# Design review: an antibody Fv against an adhesin regulatory protein

The target is an adhesin biosynthesis transcription regulatory family protein from Alteromonadales.

Target sequence: MKYLIQGGESSKRIALLLSLTRIDSKAIREALEDHYVLGVQDIVAVARHSVDRGNFTRAQKRLENVAATVEQIKELDWAKFIASGISQRLKDRM

Starting Fv, numbered sequentially along each chain: VH: QVQLVQSGAEVKKPGASVKVSCKAFGYTFTEYQMHWVRQAPGQGLEWVGWINIWGGAPNYAQKFQGRVTMTRDTSISTAYMELSRLRSDDTAVYYCARRDNDSPGLDIWGQGTMVTVSS VL: DIQMTQSPSSVSASVGDRVTIACRASESIINFLNWYQQRPGKAPQLLIYAASNLQSGVPSRFSGSGSGTDFTLTINSLQPEDFATYYCQQTFSPLLTFGGGTKLEIK

Folding the sequences together gives this model.
């Protein structure tokens, strides 16, 4: 399942997801931002930053795995809020 | 076989909004980007923006930021472009065009929708 | 934004002639340049992508060349159906831009 959207991610969200990876190549990180934040095609992003296509593909897969894990955590946190009744108290203060 | 069919011509007054539709046929709609390009009478082509059909995430040319909204309905394979606060210089033919994720070209174009903005 | 400048703005030529149309980018776009043909009253059609690759179904008399900032479209042995306006387009930037167009008139 795809959790990252070409051209649909914020710079801040990509930066946070990258902080949960060991991807530290400046060129790869910039190519990922080109693709996910600015909406540049992956073939163009790798060319703009002189990044190996295979390395870029592996980095995308790692970032997708992190994004998937983050979504699973959010599902658990949402269930916890529902069970605690916190959402009802927030609704009452609106 | 593969084609994009756009909604019909529109005549609008300044300050109004217009929403142009673009229905896709003969291919898997979610596998391609949808771009919008306009052409004022006697003028060249001007890129308006694009939308990632799979995720619904749009990207707009700076000139149109704040006035254009691109959406899609995947259940009916249709993309939309809405332009608000219309001015007379928005009079143009508006095209939708698809782009493959793996190819840099706009390979299939709609027939165009004339939008006329006049008092 | 990357500005795309086409020259000439129009050209007249005879059937059978060789015609060359130029496109210049304001900064290097490597080879991420497309060419489109637009016949009067019709939507544009993709001719060439990535500077030199012919789109499927495009006659071999069309060719593209160049890299960096300077690109050309060449039509060998001009045919009557080639009467059209030609546009270049860069796809290197996330903000796509077209050239101003070159109108090809057949004598």
């Amino acid at each position: 399942m795809k959790y990252l959207i070409q051209g649909g991610e914020s710079s801040k969200r990509i930066a946070l997801l990258l902080s949960l990876t060991r991807i530290d190549s400046k060129a790869i990180r910039e190519a990922l931002e080109d693709h996910y934040v600015l909406g540049v095609q992956d073939i163009v992003a790798v060319a703009r930053h002189s990044v190996d296509r295979g390395n870029f593909t592996r980095a995308q897969k790692r970032l997708e795995n992190v994004a998937a894990t983050v979504e699973q955590i959010k599902e658990l946190d949402w269930a916890k809020f529902i069970a605690s009744g916190i959402s009802q108290r927030l609704k009452d203060r609106m | 076989q593969v084609q994009l069919v756009q909604s019909g011509a529109e005549v609008k007054k300044p300050g109004a909004s217009v929403k142009v539709s673009c229905k896709a046929f003969g291919y898997t709609f979610t596998e391609y980007q949808m771009h919008w390009v306009r052409q004022a009478p006697g003028q060249g082509l001007e890129w308006v923006g694009w939308i990632n059909i799979w995720g619904g995430a749009p990207n707009y040319a700076q000139k149109f930021q704040g006035r254009v909204t691109m959406t899609r309905d995947t259940s009916i394979s249709t993309a939309y472009m809405e332009l608000s606060r219309l001015r007379s210089d928005d009079t143009a033919v508006y095209y939708c065009a698809r782009r493959d994720n793996d190819s840099p070209g706009l390979d299939i174009w709609g027939q165009g929708t004339m939008v006329t903005v006049s008092s | 934004d990357i500005q795309m400048t086409q020259s000439p703005s129009s050209v007249s030529a005879s059937v059978g002639d060789r015609v060359t149309i130029a496109c210049r980018a304001s900064e290097s776009i490597i080879n991420f340049l497309n060419w489109y043909q637009q016949r009067p009253g019709k939507a544009p059609q993709l001719l060439i992508y990535a500077a030199s690759n012919l789109q499927s179904g495009v006659p071999s008399r069309f060719s593209g060349s160049g890299s960096g900032t300077d690109f050309t479209l060449t039509i060998n042995s001009l045919q009557p159906e080639d009467f059209a306006t030609y546009y270049c387009q860069q796809t290197f930037s996330p903000l796509l831009t077209f050239g101003g167009g070159t109108k090809l008139e057949i004598k």

All structures and outcomes here are computed predictions, and none has been confirmed by experiment.

## Variant 1

This variant models asparagine in place of VH Ser103 with tryptophan in place of VL Phe92, and the pair appears to impair predicted binding. In the parent, here the starting design, the serine's backbone hydrogen-bonds to target Gln41, while the phenylalanine lies against target Arg48 and bonds to it through its backbone. The variant cannot be placed reliably on the target, and neither change is kept.

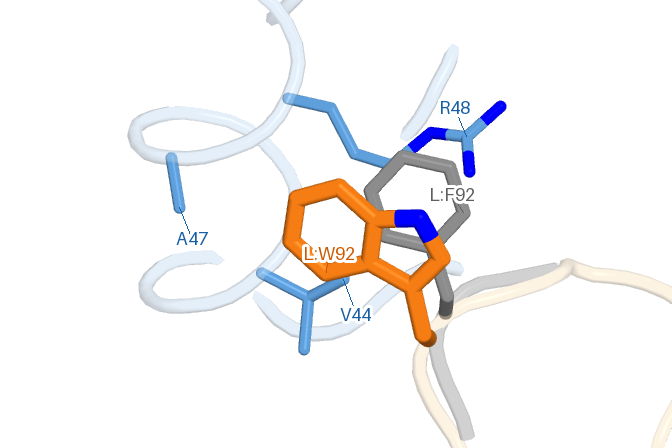
Tryptophan (orange) in place of VL Phe92 (gray), with target Val44, Ala47 and Arg48 in blue. Only one of the repeated predictions is pictured each time, with dashes for its possible hydrogen bonds; the text goes by what most predictions agree on, which may be fewer bonds.

## Variant 2

Relative to the parent, tryptophan in place of VL Phe92 alone makes the predicted interaction weaker. Again no dependable binding arrangement emerges. The larger CDR-L3 ring may be hard to fit beside target Arg48 in this particular parent, which stays unchanged.

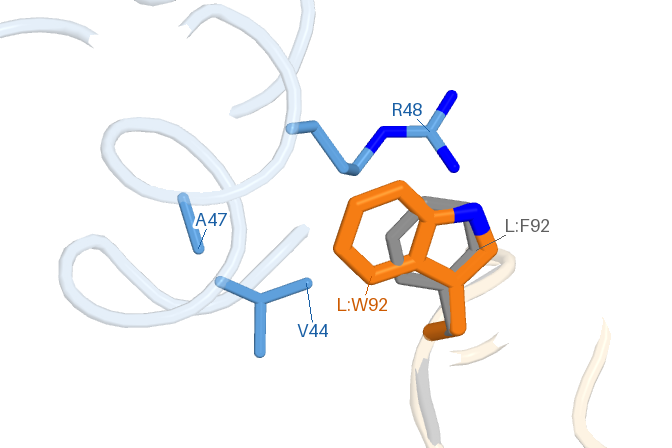
Tryptophan in place of VL Phe92, beside target Val44, Ala47 and Arg48.

## Variant 3

With asparagine in place of VL Ile30, predicted affinity worsens. The CDR-L1 isoleucine rests on target Ala47, in a helix, and without it the Fv's placement is uncertain. This parent may depend on that small hydrophobic contact, and it keeps the isoleucine.

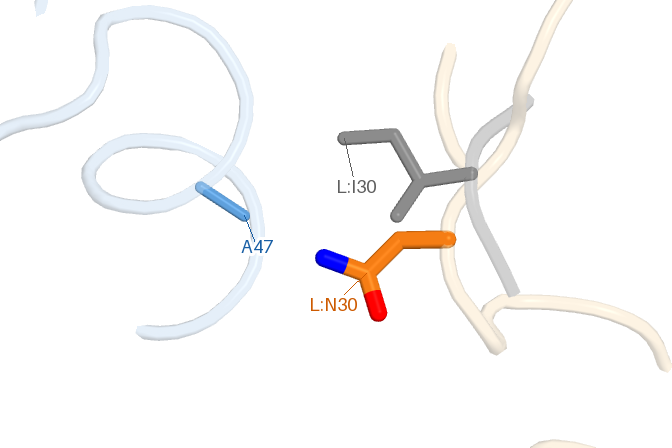
Asparagine in place of VL Ile30, near target Ala47.

## Variant 4

Leucine in place of VH Pro104 boosts predicted binding. The CDR-H3 proline only grazes target Gln41, whereas leucine reaches both Gln41 and Ile43, plausibly burying more nonpolar surface.

Other contacts shift too. VH Gln33 gains a hydrogen bond to target Gln41 as the VH Asp100 backbone loses one. VL Phe92 meets target Val44, VL Pro94 takes over target Gly39 from VH Trp50, and VH Asn52 leaves target Ile5. This variant becomes the parent.

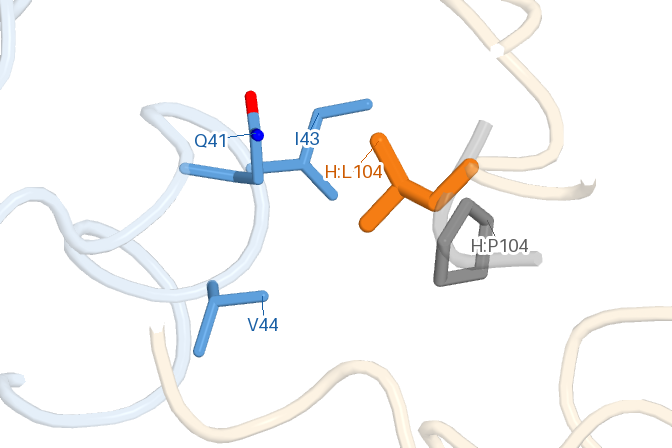
Leucine in place of VH Pro104, with target Gln41, Ile43 and Val44.

## Variant 5

Leucine in place of VL Pro94 is expected to render the Fv a weaker binder than the parent. The CDR-L3 proline fits against target Leu38, Gly39 and Val40, where a helix gives way to a loop, and the variant has no reliable pose. Proline's compact ring or its rigid backbone may matter here, and it stays.

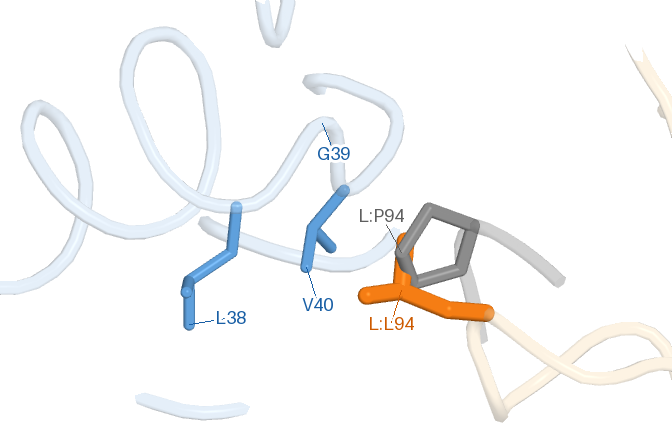
Leucine in place of VL Pro94, with target Leu38, Gly39 and Val40.

## Variant 6

Once proline is introduced in place of VH Leu104 and alanine in place of VL Pro94, the modeled interaction weakens. The proline only skims target Gln41 and Ile43, and alanine scarcely reaches target Leu38, Gly39 and Val40. VH Gln33 loses its bond to target Gln41 and VL Phe92 leaves target Val44, although VH Asn52 regains target Ile5. Undoing variant 4 probably contributes, but alanine's share is unknown. Both changes are dropped.

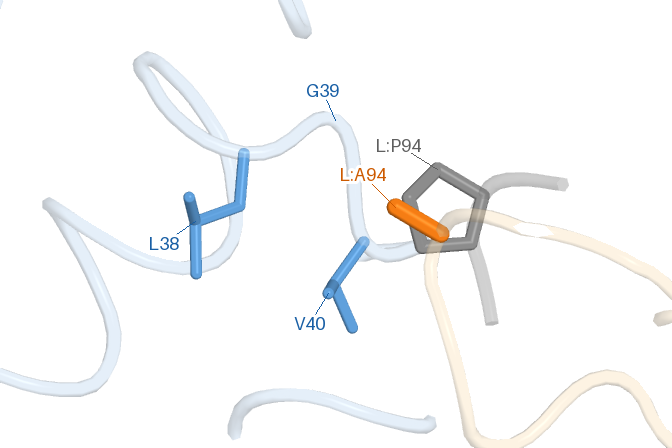
Alanine in place of VL Pro94, with target Leu38, Gly39 and Val40.

## Variant 7

Modeled here are asparagine in place of VH Gln33 and tryptophan in place of VL Phe92, which together appear to enhance predicted binding greatly. The shorter CDR-H1 amide keeps its hydrogen bond to target Gln6 and gives up the one to Gln41. Tryptophan covers target Val44 and Arg48, as phenylalanine does, and adds a backbone bond to Arg48. VH Trp50 and VH Asn52 recover target Gly39 and Ile5 respectively, and VH Asn59 bonds to the backbone of target Gly7.

The same tryptophan fares worse in variant 2, so either its effect depends on its surroundings or the asparagine outweighs it. Both changes carry forward.

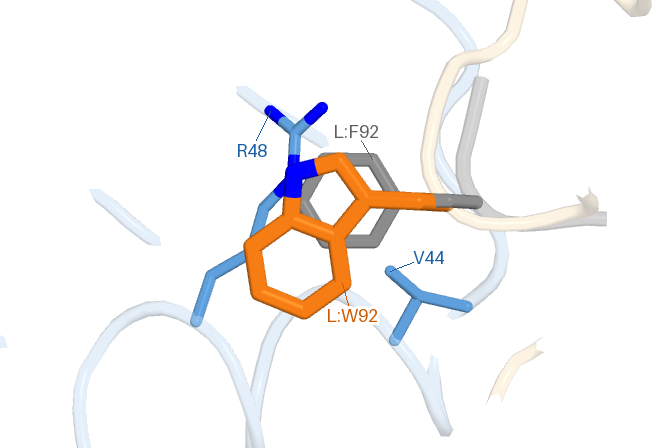
Tryptophan in place of VL Phe92, with target Val44 and Arg48.

## Variant 8

Compared with the parent, leucine in place of VH Arg99 makes the computed interaction stronger. Both side chains lie against target Gln41, and VH Leu104 now settles more fully onto target Ile43. A compact, neutral residue may be easier to bury in CDR-H3 than a charged one. The leucine joins the parent.

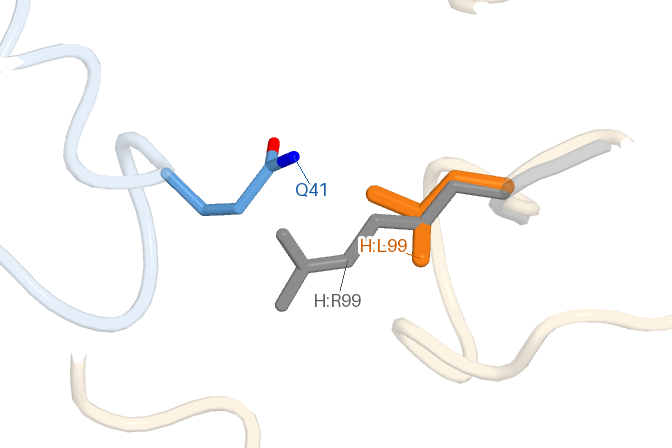
Leucine in place of VH Arg99, beside target Gln41.

## Variant 9

The changes are arginine in place of VH Leu99 and asparagine in place of VL Ile30, and predicted affinity worsens sharply. Arginine still meets target Gln41, and both isoleucine and asparagine merely brush target Ala47. Reversing variant 8 probably costs something, but the contacts do not explain so large a drop. The parent stands.

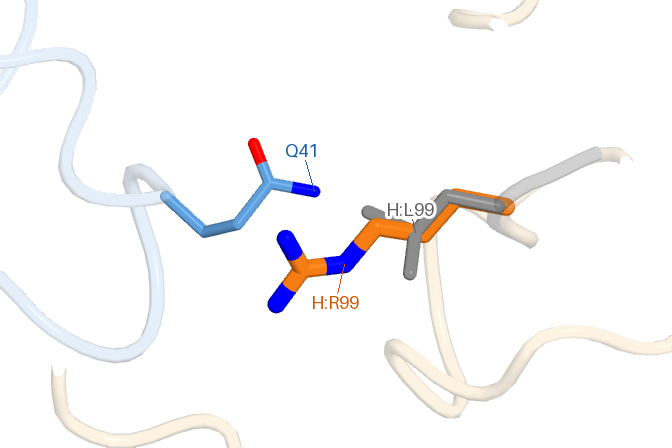
Arginine in place of VH Leu99, beside target Gln41.

## Variant 10

Glutamate in place of VH Trp54 reduces predicted binding. The CDR-H2 tryptophan lies along target Lys2 and hydrogen-bonds to its backbone, while glutamate hardly engages it. An opposite charge near the lysine seems a poor substitute for a broad ring and that bond, so tryptophan remains.

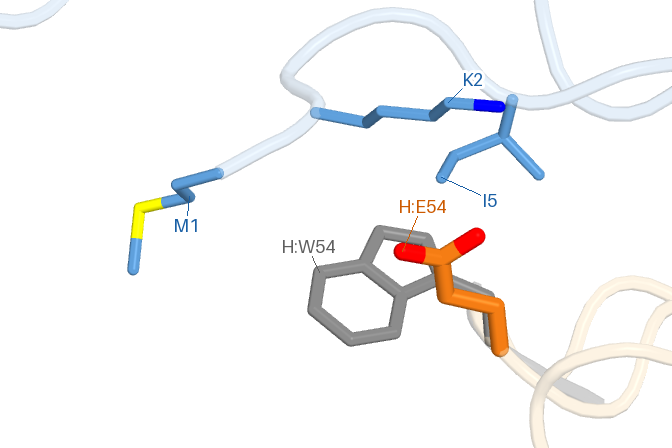
Glutamate in place of VH Trp54, with target Met1, Lys2 and Ile5.

## Variant 11

Asparagine in place of VL Ile30, now alone, is predicted to leave the Fv binding about as well as the parent. Either residue makes only glancing contact with target Ala47. Isoleucine sits closer in the starting design, which may explain why the same change hurts in variant 3. The change is not adopted.

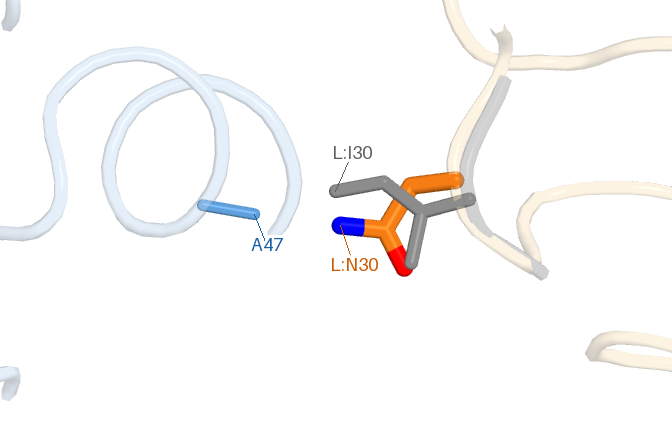
Asparagine in place of VL Ile30, near target Ala47.

## Variant 12

Once tyrosine stands in place of VH Asn33, the predicted interaction weakens greatly. Asparagine hydrogen-bonds to target Gln6, whereas the tyrosine variant yields no trustworthy complex. A site that accommodates glutamine or asparagine may lack room for an aromatic ring. Asparagine is retained.

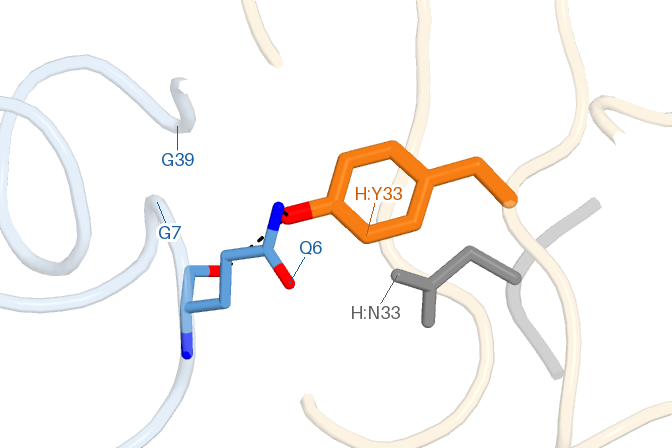
Tyrosine in place of VH Asn33, with target Gln6, Gly7 and Gly39.

## Variant 13

This variant combines proline in place of VH Leu104 with isoleucine in place of VL Phe32, and appears to impair modeled binding. Proline again falls short of packing against target Gln41 and Ile43. The CDR-L1 phenylalanine spans target Ile43, Val44 and Ala47, but isoleucine only grazes Val44.

VL Trp92 shifts from target Val44 to Ala47, and VL Pro94 loses target Gly39. New backbone bonds from VH Asp100 and VH Ser103 to target Gln41 apparently cannot offset the lost packing. Neither change is kept.

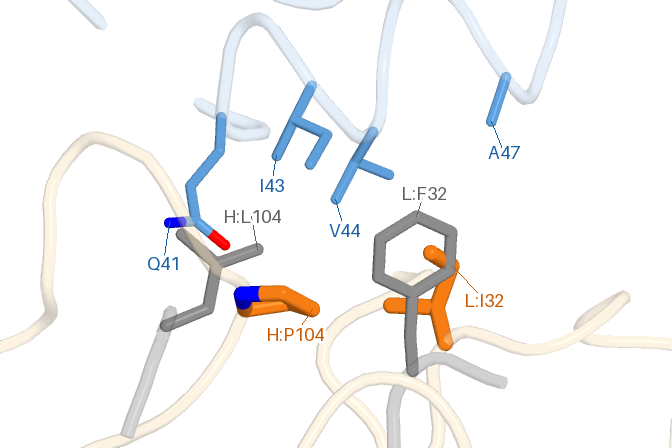
Proline in place of VH Leu104 and isoleucine in place of VL Phe32, with target Gln41, Ile43, Val44 and Ala47.

## Variant 14

Relative to the parent, tyrosine in place of VH Asn52 makes the predicted interaction weaker. The ring contacts target Ile5 and Gln6 but lacks asparagine's hydrogen bond to the Gln6 backbone. That bond seems worth more than added bulk in CDR-H2, and asparagine stays.

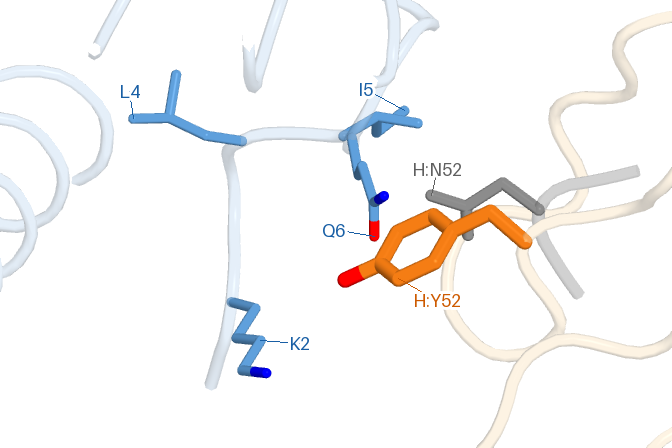
Tyrosine in place of VH Asn52, with target Lys2, Leu4, Ile5 and Gln6.

## Variant 15

With valine in place of VL Phe32 and tryptophan in place of VL Pro94, predicted affinity falls steeply, and the binding geometry is uncertain. Valine may be too small to cover target Ile43, Val44 and Ala47, and tryptophan may crowd target Leu38, Gly39 and Val40. Their effects cannot be separated, and both are discarded.

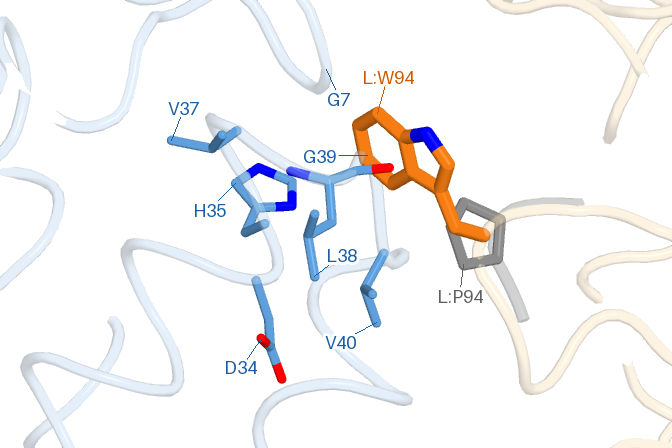
Tryptophan in place of VL Pro94, laid onto the parent's pose, with target residues including Leu38, Gly39 and Val40.

## Variant 16

Valine in place of VH Trp50, together with aspartate in place of VH Asn101, greatly reduces predicted binding. Tryptophan bridges target Gln6 and Gly39, whereas valine makes no consistent contact, and VH Asn52 loses its bond to the target Gln6 backbone. VH position 101 stays peripheral with either residue. The contacts point toward the missing ring, though the added charge may also contribute. The parent is unchanged.

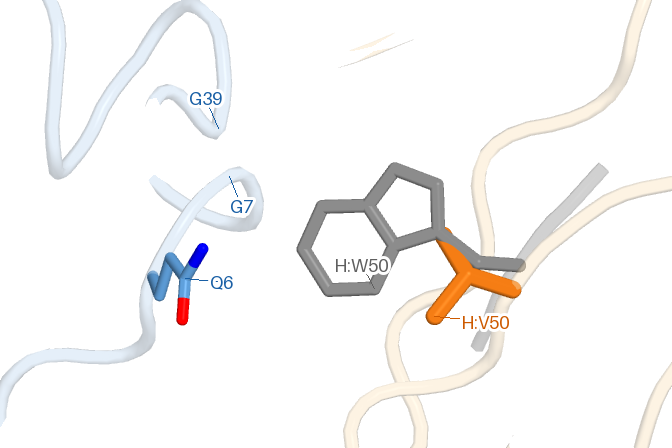
Valine in place of VH Trp50, with target Gln6, Gly7 and Gly39.

## The resulting design

Variant 8 is the best overall, with a confidently modeled interface and far better predicted binding than the start. It carries VH Asn33, VH Leu99, VH Leu104 and VL Trp92.

Final sequence: VH: QVQLVQSGAEVKKPGASVKVSCKAFGYTFTEYNMHWVRQAPGQGLEWVGWINIWGGAPNYAQKFQGRVTMTRDTSISTAYMELSRLRSDDTAVYYCARLDNDSLGLDIWGQGTMVTVSS VL: DIQMTQSPSSVSASVGDRVTIACRASESIINFLNWYQQRPGKAPQLLIYAASNLQSGVPSRFSGSGSGTDFTLTINSLQPEDFATYYCQQTWSPLLTFGGGTKLEIK

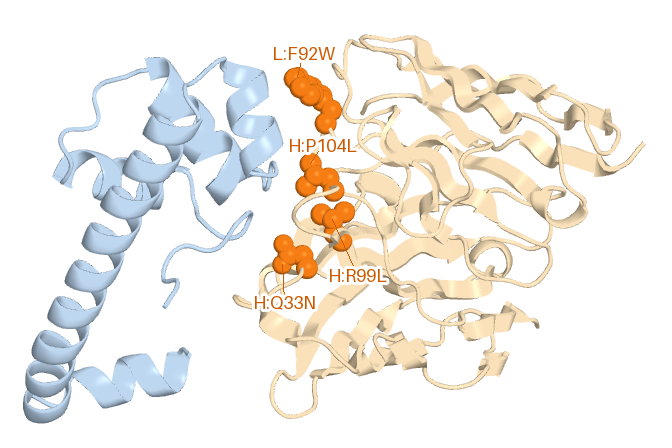
The final complex, with the target pale blue, the Fv pale orange and side chains that differ from the start as orange spheres.

## What this target wants

Along the target's N-terminal loop, the predictions favor large aromatics interspersed with small amides. VH Trp54 covers target Lys2, and VH Trp50 spans target Gln6 and Gly39. Asparagines at VH 33, 52 and 59 supply hydrogen bonds to target Gln6 and Gly7.

From target Leu38 to Arg48, they favor nonpolar packing: leucines at VH 99 and 104 around target Gln41 and Ile43, VL Phe32 across the helix, and compact VL Pro94 against target Leu38 to Val40. VL Trp92 covers target Val44 and Arg48, but is supported only alongside VH Asn33 and VH Leu104. VL Ile30 seems to matter less in the final design than at the start.

The predictions argue against tyrosine at VH 33 or 52, glutamate at VH 54, arginine at VH 99, proline at VH 104 and leucine at VL 94. Shrinking VH Trp50 or VL Phe32 also looks unfavorable, although that evidence comes only from paired changes.